Q: What chemical problem does this binding site pose? The target is the VRR-NUC domain-containing protein from Pyramidobacter, possibly one domain of it, and the binder is a nanobody, which reaches its target mainly through three loops: CDR1, CDR2 and CDR3.
Target sequence: MLEKDLEKYFNAAAERKGYMSLKFVSPAWRGVPDRIVFGAGRCYLVEFKNGLEGRLSKLQEFMFWRFKIRGFPVTVLRTKEEVDLFVDGLSSVRLSASGDRVDP
Starting binder: QVQLVESGGGSVQAGGSLRLSCAASGSTAGIATVGWFRQAPGKEREGVAALNINLGNTYYANSVKGRFTVSLDNAKNTVYLQMNSLKPEDTALYYCAALDTLTKYLLKPSEYDYWGQGTQVTVSA

Predicted complex (target, then binder):
Amino acid sequence: MLEKDLEKYFNAAAERKGYMSLKFVSPAWRGVPDRIVFGAGRCYLVEFKNGLEGRLSKLQEFMFWRFKIRGFPVTVLRTKEEVDLFVDGLSSVRLSASGDRVDP
Amino acid sequence: QVQLVESGGGSVQAGGSLRLSCAASGSTAGIATVGWFRQAPGKEREGVAALNINLGNTYYANSVKGRFTVSLDNAKNTVYLQMNSLKPEDTALYYCAALDTLTKYLLKPSEYDYWGQGTQVTVSA
Repeated sequence: MLEKDLEKYFNAAAERKGYMSLKFVSPAWRGVPDRIVFGAGRCYLVEFKNGLEGRLSKLQEFMFWRFKIRGFPVTVLRTKEEVDLFVDGLSSVRLSASGDRVDP
Repeated sequence: QVQLVESGGGSVQAGGSLRLSCAASGSTAGIATVGWFRQAPGKEREGVAALNINLGNTYYANSVKGRFTVSLDNAKNTVYLQMNSLKPEDTALYYCAALDTLTKYLLKPSEYDYWGQGTQVTVSA
């Protein structure tokens, strides 16, 4: 499955669960993750890589670390199975699971 | 490459508490899953608790549910295991483990790629 096909699969699955998935673009900063995802009072950053050999560039590692230390770790998804696990782990839009995430 | 270092082990009496720490270093930006495991003498390593880094979901073995709590400090790159109401059967070498993918088998040792050296917990009657 190509990386962009995996991203399309993710977007459809997340949207079926009531999450808004937006392309993350930062003109001033390189290495931002592919998507920013909102729902159930939570924000998630997601990066897609193709298969087992998909590794973060050094630029991405640094940028993702900058998000992580501010409480927004980036999830890297490489396979359809990982997408399914991530989306299955999301609280539904109608559930109030967001409150237990804020303890950095 | 990811390095994990456990600390906080020691000896306590039954009913006591300990907090274990697992400090991560190296290429940690892609770590998705962290787990705590234990191995008593003559027994196989078993899963105790696990956490999805981004989702925040936590998972516990039935034997520790309600007594142990796993938590995360992203700024310090550290995962904690708070162990309350300790029992002699909790005596074991405790390991931190990490994985850069998601898994539905979060308490299964064979799923994890990165391991710490372990910290000893001894609970006396």

A: The site mixes greasy and charged surface. The target's Phe64, Trp65, Leu85 and Phe86 lie on helices, and Tyr44 and Val76 on strands, with Arg42, Lys68, Arg78 and Glu82 among them. A binder must cover the greasy parts without stranding polar groups. At the start, CDR2 does much of this: Asn54 hydrogen-bonds to the target's Pro73 and Thr75, and Leu55 packs against Phe86, Gly89 and Leu90. In CDR3, Leu102 packs against Leu85 and Phe86. Numbers simply count along each chain. Every structure and every outcome discussed here comes from computer prediction; nothing has been measured, so real binding is unknown.

Q: The first step pairs Ala29Gly in CDR1 with Asn54Asp in CDR2. How does it fare?

A: Predicted affinity is far lower, and the baseline stays. Ala29 only grazes the target, but Asn54 uses its side chain to hydrogen-bond to Thr75 and to the backbone of Pro73. The variant has no reliable modelled pose, so its new contacts are unknown. Perhaps a neutral amide suits this spot better than aspartate's negative charge, though the pair can't be separated.

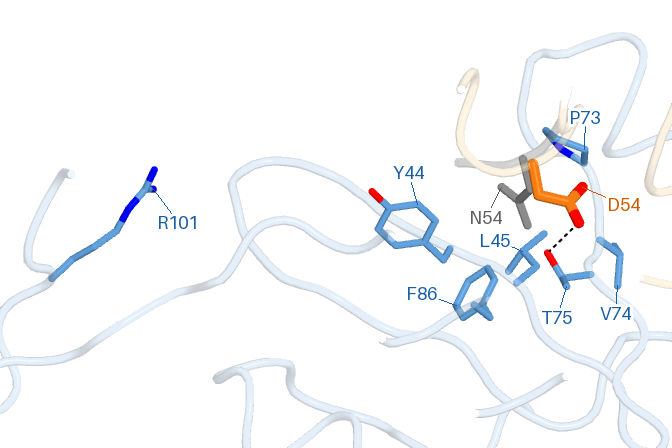
Asn54Asp beside the target's Pro73, Val74 and Thr75, with the old side chain in gray, the new one in orange and the target's residues in blue. Here and below, any dashes link polar atoms that lie close in one sampled model; the description keeps to bonds found in a majority of the models.

Q: What about Thr101Ile + Leu102Val, neighbours in CDR3?

A: This pair underperforms badly in silico, so the baseline is unchanged. Thr101 packs against the target's Glu82, while Leu102 covers Leu85 and Phe86. No trustworthy pose shows what replaces those contacts. One inference is that valine, being smaller, covers less of the greasy patch.

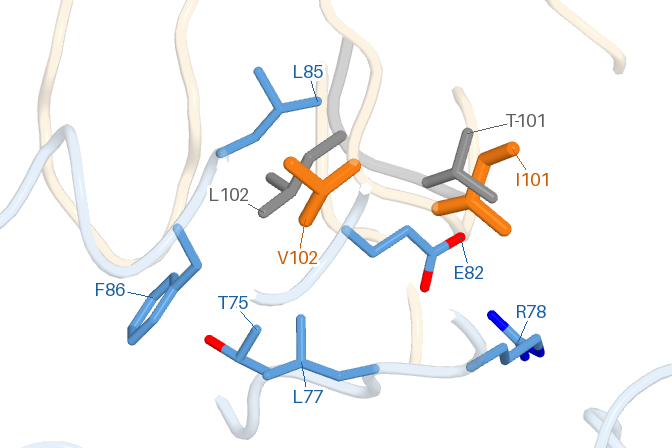
Thr101Ile and Leu102Val near the target's Glu82, Leu85 and Phe86.

Q: Next comes Gly30Thr in CDR1 with Leu55Tyr in CDR2. Does the larger ring help?

A: The variant ranks worse, and the baseline stands. Gly30 has only slight contact with the target's Leu56, whereas Leu55 is packed against Phe86, Gly89 and Leu90. The model can't place the variant with confidence. Tyrosine may simply be too bulky for leucine's place, but Gly30Thr could share the blame.

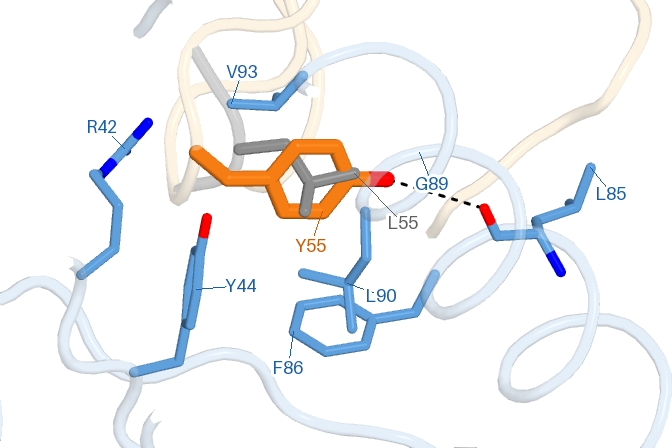
Leu55Tyr near the target's Phe86, Gly89 and Leu90.

Q: And Asn54Phe + Asp100Gly, one in CDR2 and one in CDR3?

A: Computed binding goes down, so neither substitution is kept. Asn54 has side-chain hydrogen bonds to the target, and Asp100 bonds to Arg78 through its backbone. The new pose is too uncertain to read. Phenylalanine's side chain can't hydrogen-bond, which may be part of the cost.

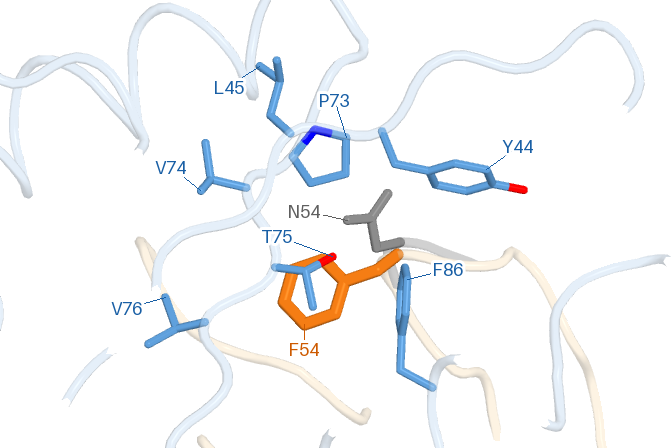
Asn54Phe near the target's Pro73, Val74, Thr75 and Phe86.

Q: Leu55Trp + Lys104Tyr puts two aromatic residues in, at CDR2 and CDR3. What happens?

A: The modelled interaction gets much weaker, and the baseline holds. Leu55 has the packing role already described; Lys104 merely brushes the target's Leu85. Again the prediction offers no dependable pose. Tryptophan's size at position 55 is a plausible problem, but this step doesn't isolate it.

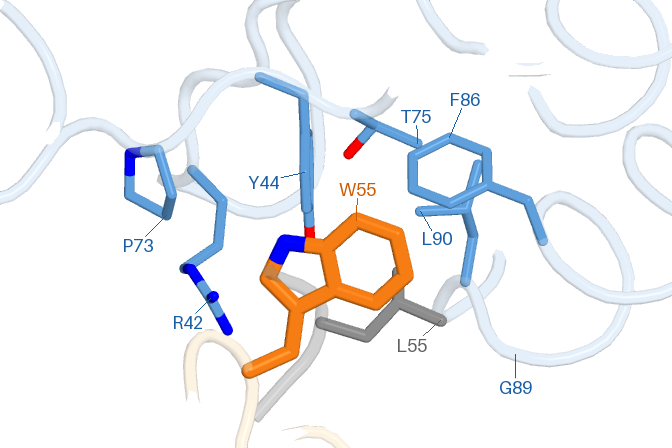
Leu55Trp near the target's Tyr44, Phe86, Gly89 and Leu90.

Q: Now Ala29Val in CDR1 and Asn54Tyr in CDR2 are tried together. What do they do?

A: Predicted affinity is higher, and both substitutions join the baseline. Val29 packs against the target's Phe64 and Trp65, which alanine only grazed. Tyr54 gives up asparagine's bonds but packs against Val74, Thr75 and Phe86, and its side chain hydrogen-bonds to the backbone of Val76. Elsewhere Thr28 gains a hydrogen bond to Lys68 and Asn57 loses one to Gly89. A likely reason is that tyrosine combines a greasy ring with a polar group, though valine may contribute too.

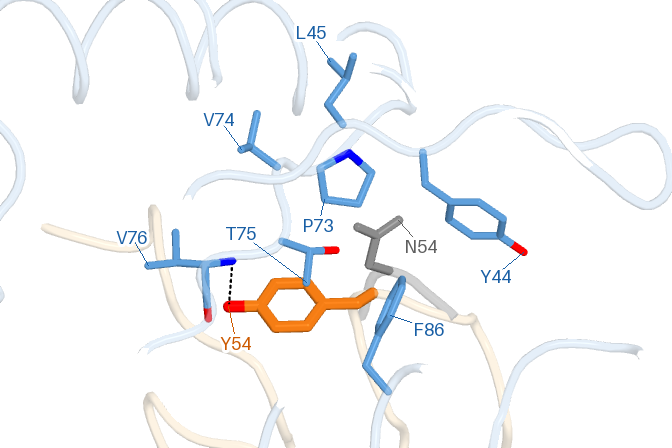
Asn54Tyr near the target's Val74, Thr75, Val76 and Phe86.

Q: From that new baseline, Gly30Leu in CDR1 is combined with Thr101Tyr in CDR3. Better or worse?

A: It outperforms the baseline in silico and replaces it. Gly30 had no steady contact; Leu30 packs against the target's Leu56 and Val76. Tyr101 gains little, with only light contact to Arg78 and Glu82 where threonine had packed against Glu82. The contacts therefore point to greasy leucine meeting greasy neighbours, but they don't prove which substitution matters.

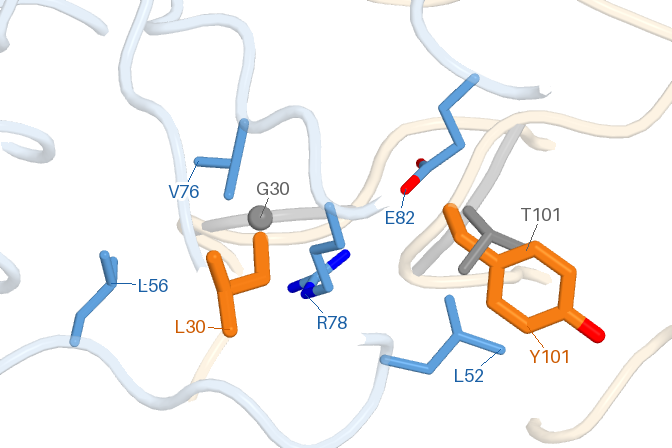
Gly30Leu and Thr101Tyr near the target's Leu56, Val76, Arg78 and Glu82.

Q: What if both tyrosines change, as Tyr54His + Tyr101Arg?

A: Predicted affinity is essentially level, so the baseline remains. His54 packs against the target's Pro73 and Thr75 and hydrogen-bonds to Thr75, but gives up tyrosine's contacts with Val74, Val76 and Phe86. Arg101 touches Arg78 and Glu82 as lightly as Tyr101 did. Histidine is also an aromatic ring that can hydrogen-bond, which may be why the swap is tolerated.

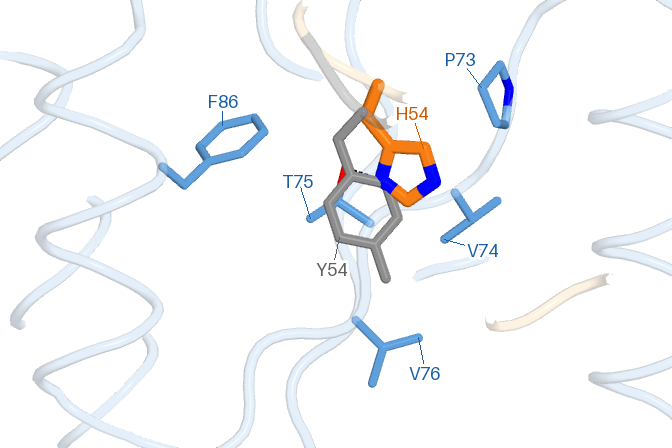
Tyr54His near the target's Pro73, Val74, Thr75 and Phe86.

Q: Leu30Ser in CDR1 is next, alongside Leu102Tyr in CDR3. How do they rank?

A: They rank far worse, and the baseline stays. Ser30 loses the packing on the target's Leu56 and Val76, as expected for a small polar side chain. Tyr102, by contrast, keeps leucine's listed contacts: the backbone bond to Glu82 and the packing on Leu85 and Phe86. Hydrogen bonds from Thr28 to Lys68 and from Asn57 to Gly89 also vanish. The contacts don't show whether Tyr102 does harm of its own.

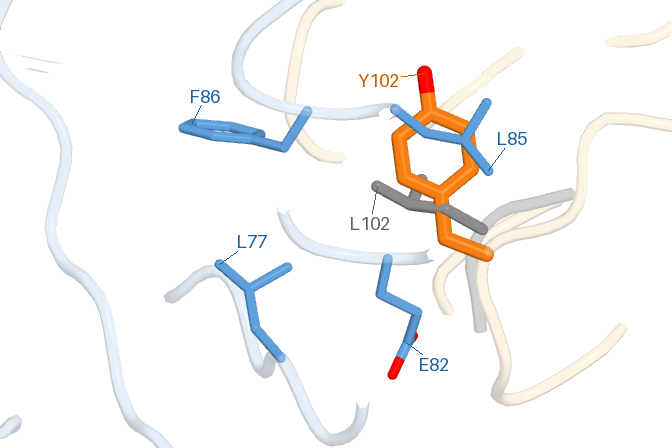
Leu102Tyr near the target's Glu82, Leu85 and Phe86.

Q: Does Asp100Glu + Leu102Lys, which alters charge in CDR3, do any better than the baseline?

A: No, computed binding drops sharply. Asp100 contributes a backbone bond to the target's Arg78, and Leu102 the packing on Leu85 and Phe86. The variant's own pose is not reliable. The plainest inference is that lysine's charge is a poor match for that greasy pair.

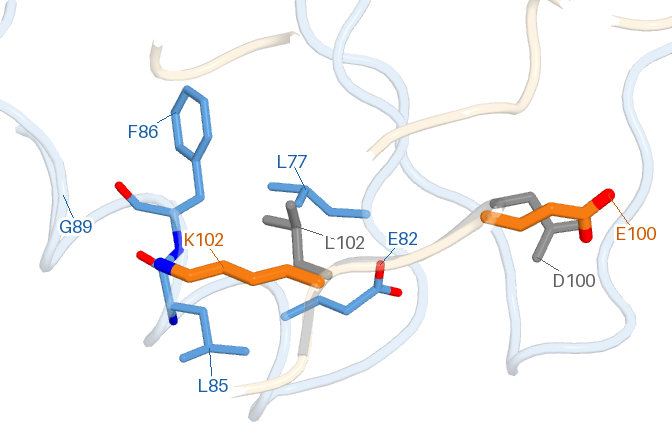
Asp100Glu and Leu102Lys laid onto the earlier design's pose, near the target's Glu82, Leu85 and Phe86.

Q: Leu55Gln makes CDR2 more polar while Tyr101Trp enlarges CDR3. What is the result?

A: The two designs come out about equal in silico, so the baseline is kept. Gln55 still packs against the target's Phe86 and Gly89 and hydrogen-bonds to the backbone of Phe86, but loses Tyr44 and Leu90. Trp101 packs against Arg78 and Glu82, which Tyr101 only skimmed. Gains and losses may offset each other.

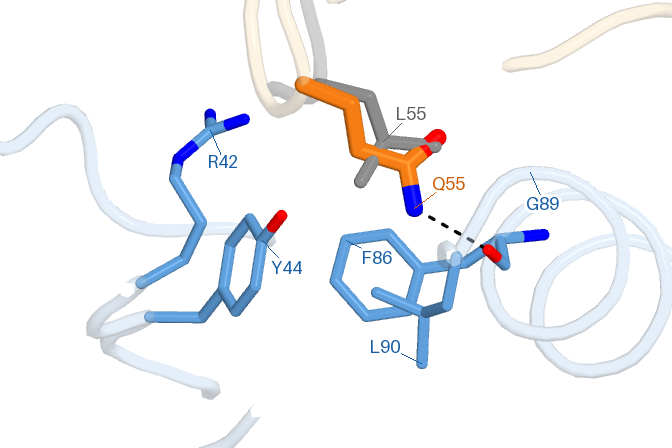
Leu55Gln near the target's Arg42, Tyr44, Phe86 and Leu90.

Q: How about Ile53Ser in CDR2 with Leu102Gln in CDR3?

A: The modelled interaction gets weaker, and the baseline stands. Ser53 mostly loses isoleucine's packing on the target's Pro73. Gln102 adds a side-chain hydrogen bond to the backbone of Glu82 but no longer packs on Leu85 and Phe86, and Asn57 loses its bond to Gly89. It seems that added polarity doesn't repay the lost greasy contact.

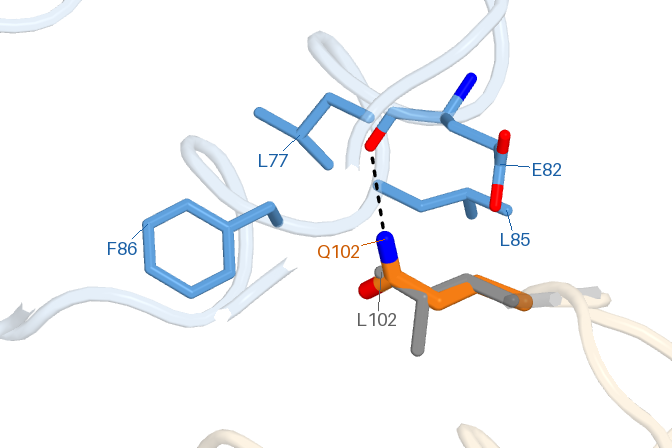
Leu102Gln near the target's Glu82, Leu85 and Phe86.

Q: Leu102Lys returns, this time with Thr103Tyr beside it. Does the new partner change the picture?

A: Predicted affinity is far lower than the baseline's, which stays. Thr103 only skims the target's Leu85, so the main known contact at stake is Leu102's packing. The pose is again unreliable. Lysine at 102 now has a large drop with two different partners, which strengthens the suspicion about its charge without proving it.

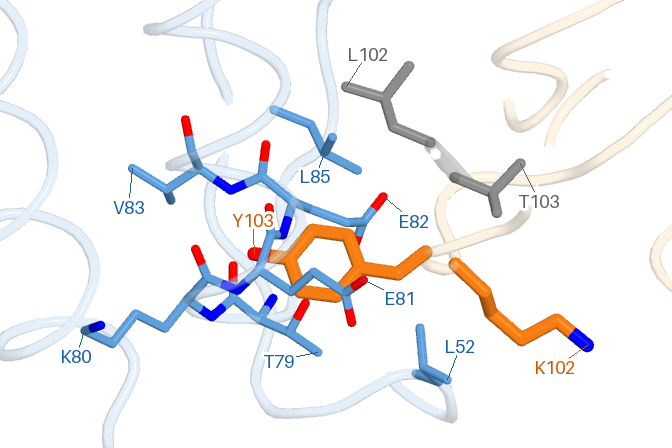
Leu102Lys and Thr103Tyr laid onto the earlier design's pose, near the target's Glu82 and Leu85.

Q: Leu30Ile + Asp100Leu swaps one greasy residue for another and removes a charge. Does it matter?

A: Hardly: the ranking is about the same, and the baseline is retained. Ile30 keeps packing against the target's Leu56 but not Val76. Leu100 preserves the bond to Arg78, as it can, because that bond comes from the binder's backbone.

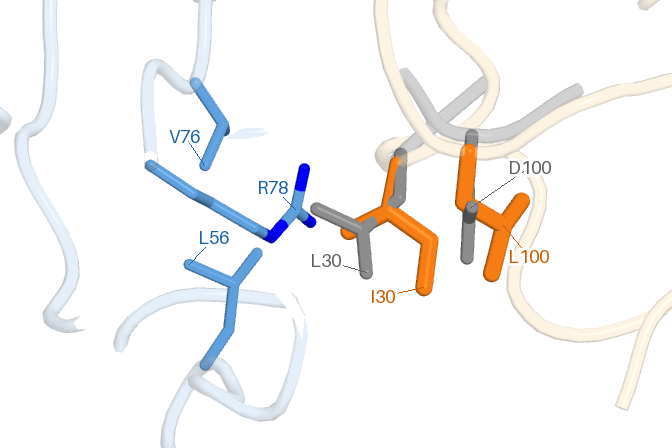
Leu30Ile and Asp100Leu near the target's Leu56, Val76 and Arg78.

Q: What follows from Thr28Ile in CDR1 and Leu99Arg in CDR3?

A: The variant ranks better and becomes the baseline. Thr28 had a backbone bond to the target's Lys68; Ile28 packs against that lysine instead, perhaps along its greasy stem. Position 99 has no steady target contact before or after. Tyr101 now packs on Arg78, although Asn77 and Asp100 lose hydrogen bonds. The contacts can't settle how much Arg99 contributes.

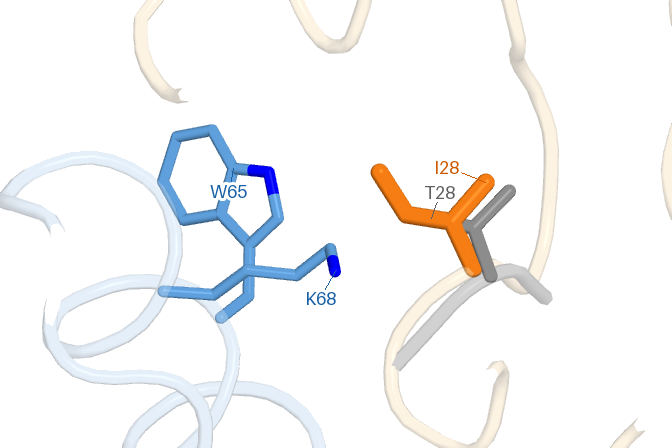
Thr28Ile near the target's Trp65 and Lys68.

Q: On this baseline, Leu55Asp and Thr103Asp add two negative charges. What is the effect?

A: Computed binding goes down by a wide margin, so the baseline holds. Leu55 packs against the target's Tyr44, Phe86, Gly89 and Leu90, while Thr103 just grazes Leu85. No dependable pose emerges. Charge placed against largely greasy surface is the likely trouble.

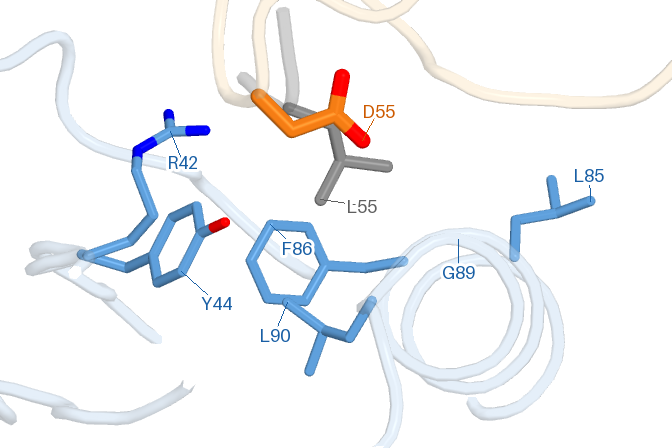
Leu55Asp laid onto the earlier design's pose, near the target's Arg42, Tyr44, Phe86 and Leu90.

Q: And Ile28Met + Ile31Phe, both in CDR1 and both still greasy?

A: This step underperforms heavily in silico, and the baseline is unchanged. Ile28 packs on the target's Lys68, and Ile31 lies lightly against it. Without a reliable pose, the contacts don't explain so large a drop; greasiness alone is evidently not enough.

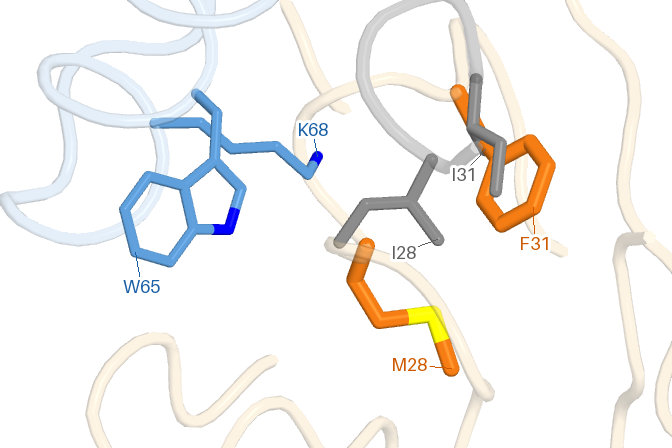
Ile28Met and Ile31Phe laid onto the earlier design's pose, near the target's Trp65 and Lys68.

Q: Ile28Leu + Leu102Ile makes two very conservative swaps. Are they harmless?

A: Far from it: predicted affinity is much lower, and the baseline stays. Leu28 only grazes the target's Lys68, where Ile28 packed. Ile102 still packs on Leu85 and Phe86 and even gains a backbone bond to Glu82. Side-chain shape may matter, but the listed contacts don't account for the size of the fall.

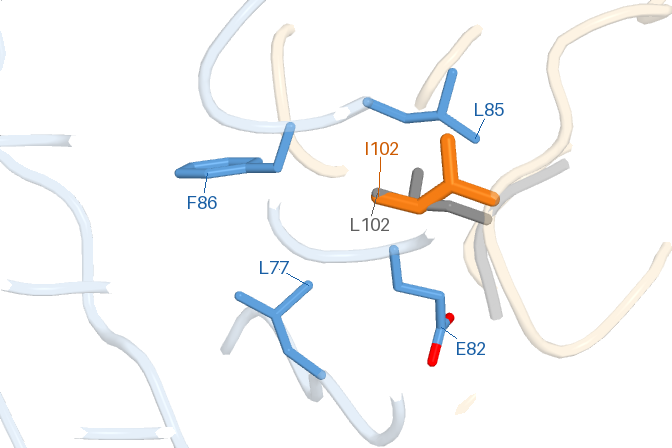
Leu102Ile near the target's Glu82, Leu85 and Phe86.

Q: Which design does that leave as the best?

A: The one carrying Thr28Ile, Ala29Val, Gly30Leu, Asn54Tyr, Leu99Arg and Thr101Tyr. It ranks far better than the start, with a confident predicted interface.
Best design: QVQLVESGGGSVQAGGSLRLSCAASGSIVLIATVGWFRQAPGKEREGVAALNIYLGNTYYANSVKGRFTVSLDNAKNTVYLQMNSLKPEDTALYYCAARDYLTKYLLKPSEYDYWGQGTQVTVSA

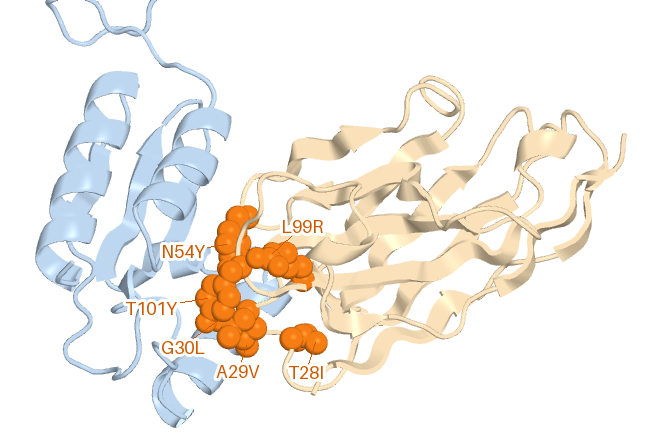
The whole final complex, with the target in pale blue, the binder in pale orange and the side chains that differ from the start as orange spheres.

Q: What, then, does this target want from a binder?

A: The predictions favor a greasy CDR1: isoleucine at 28 against Lys68, valine at 29 against Phe64 and Trp65, and leucine at 30 against Leu56 and Val76, with isoleucine at 30 about as good. In CDR2, position 54 favors a ring that can also hydrogen-bond: tyrosine, or histidine at little cost, rather than aspartate or phenylalanine. Position 55 favors leucine. Glutamine is tolerated alongside Trp101, while the steps with tyrosine, tryptophan or aspartate all rank lower. Isoleucine at 53 is worth keeping for Pro73.

In CDR3, leucine at 102 looks most valuable, since every step that replaces it loses ground, even where the packing on Leu85 and Phe86 survives. Position 101 is more forgiving: tyrosine, arginine and tryptophan all appear in designs of similar rank. What to avoid, above all, is charge at 55 or 102. Since all the substitutions came in pairs, these are leanings to test one at a time, not settled rules.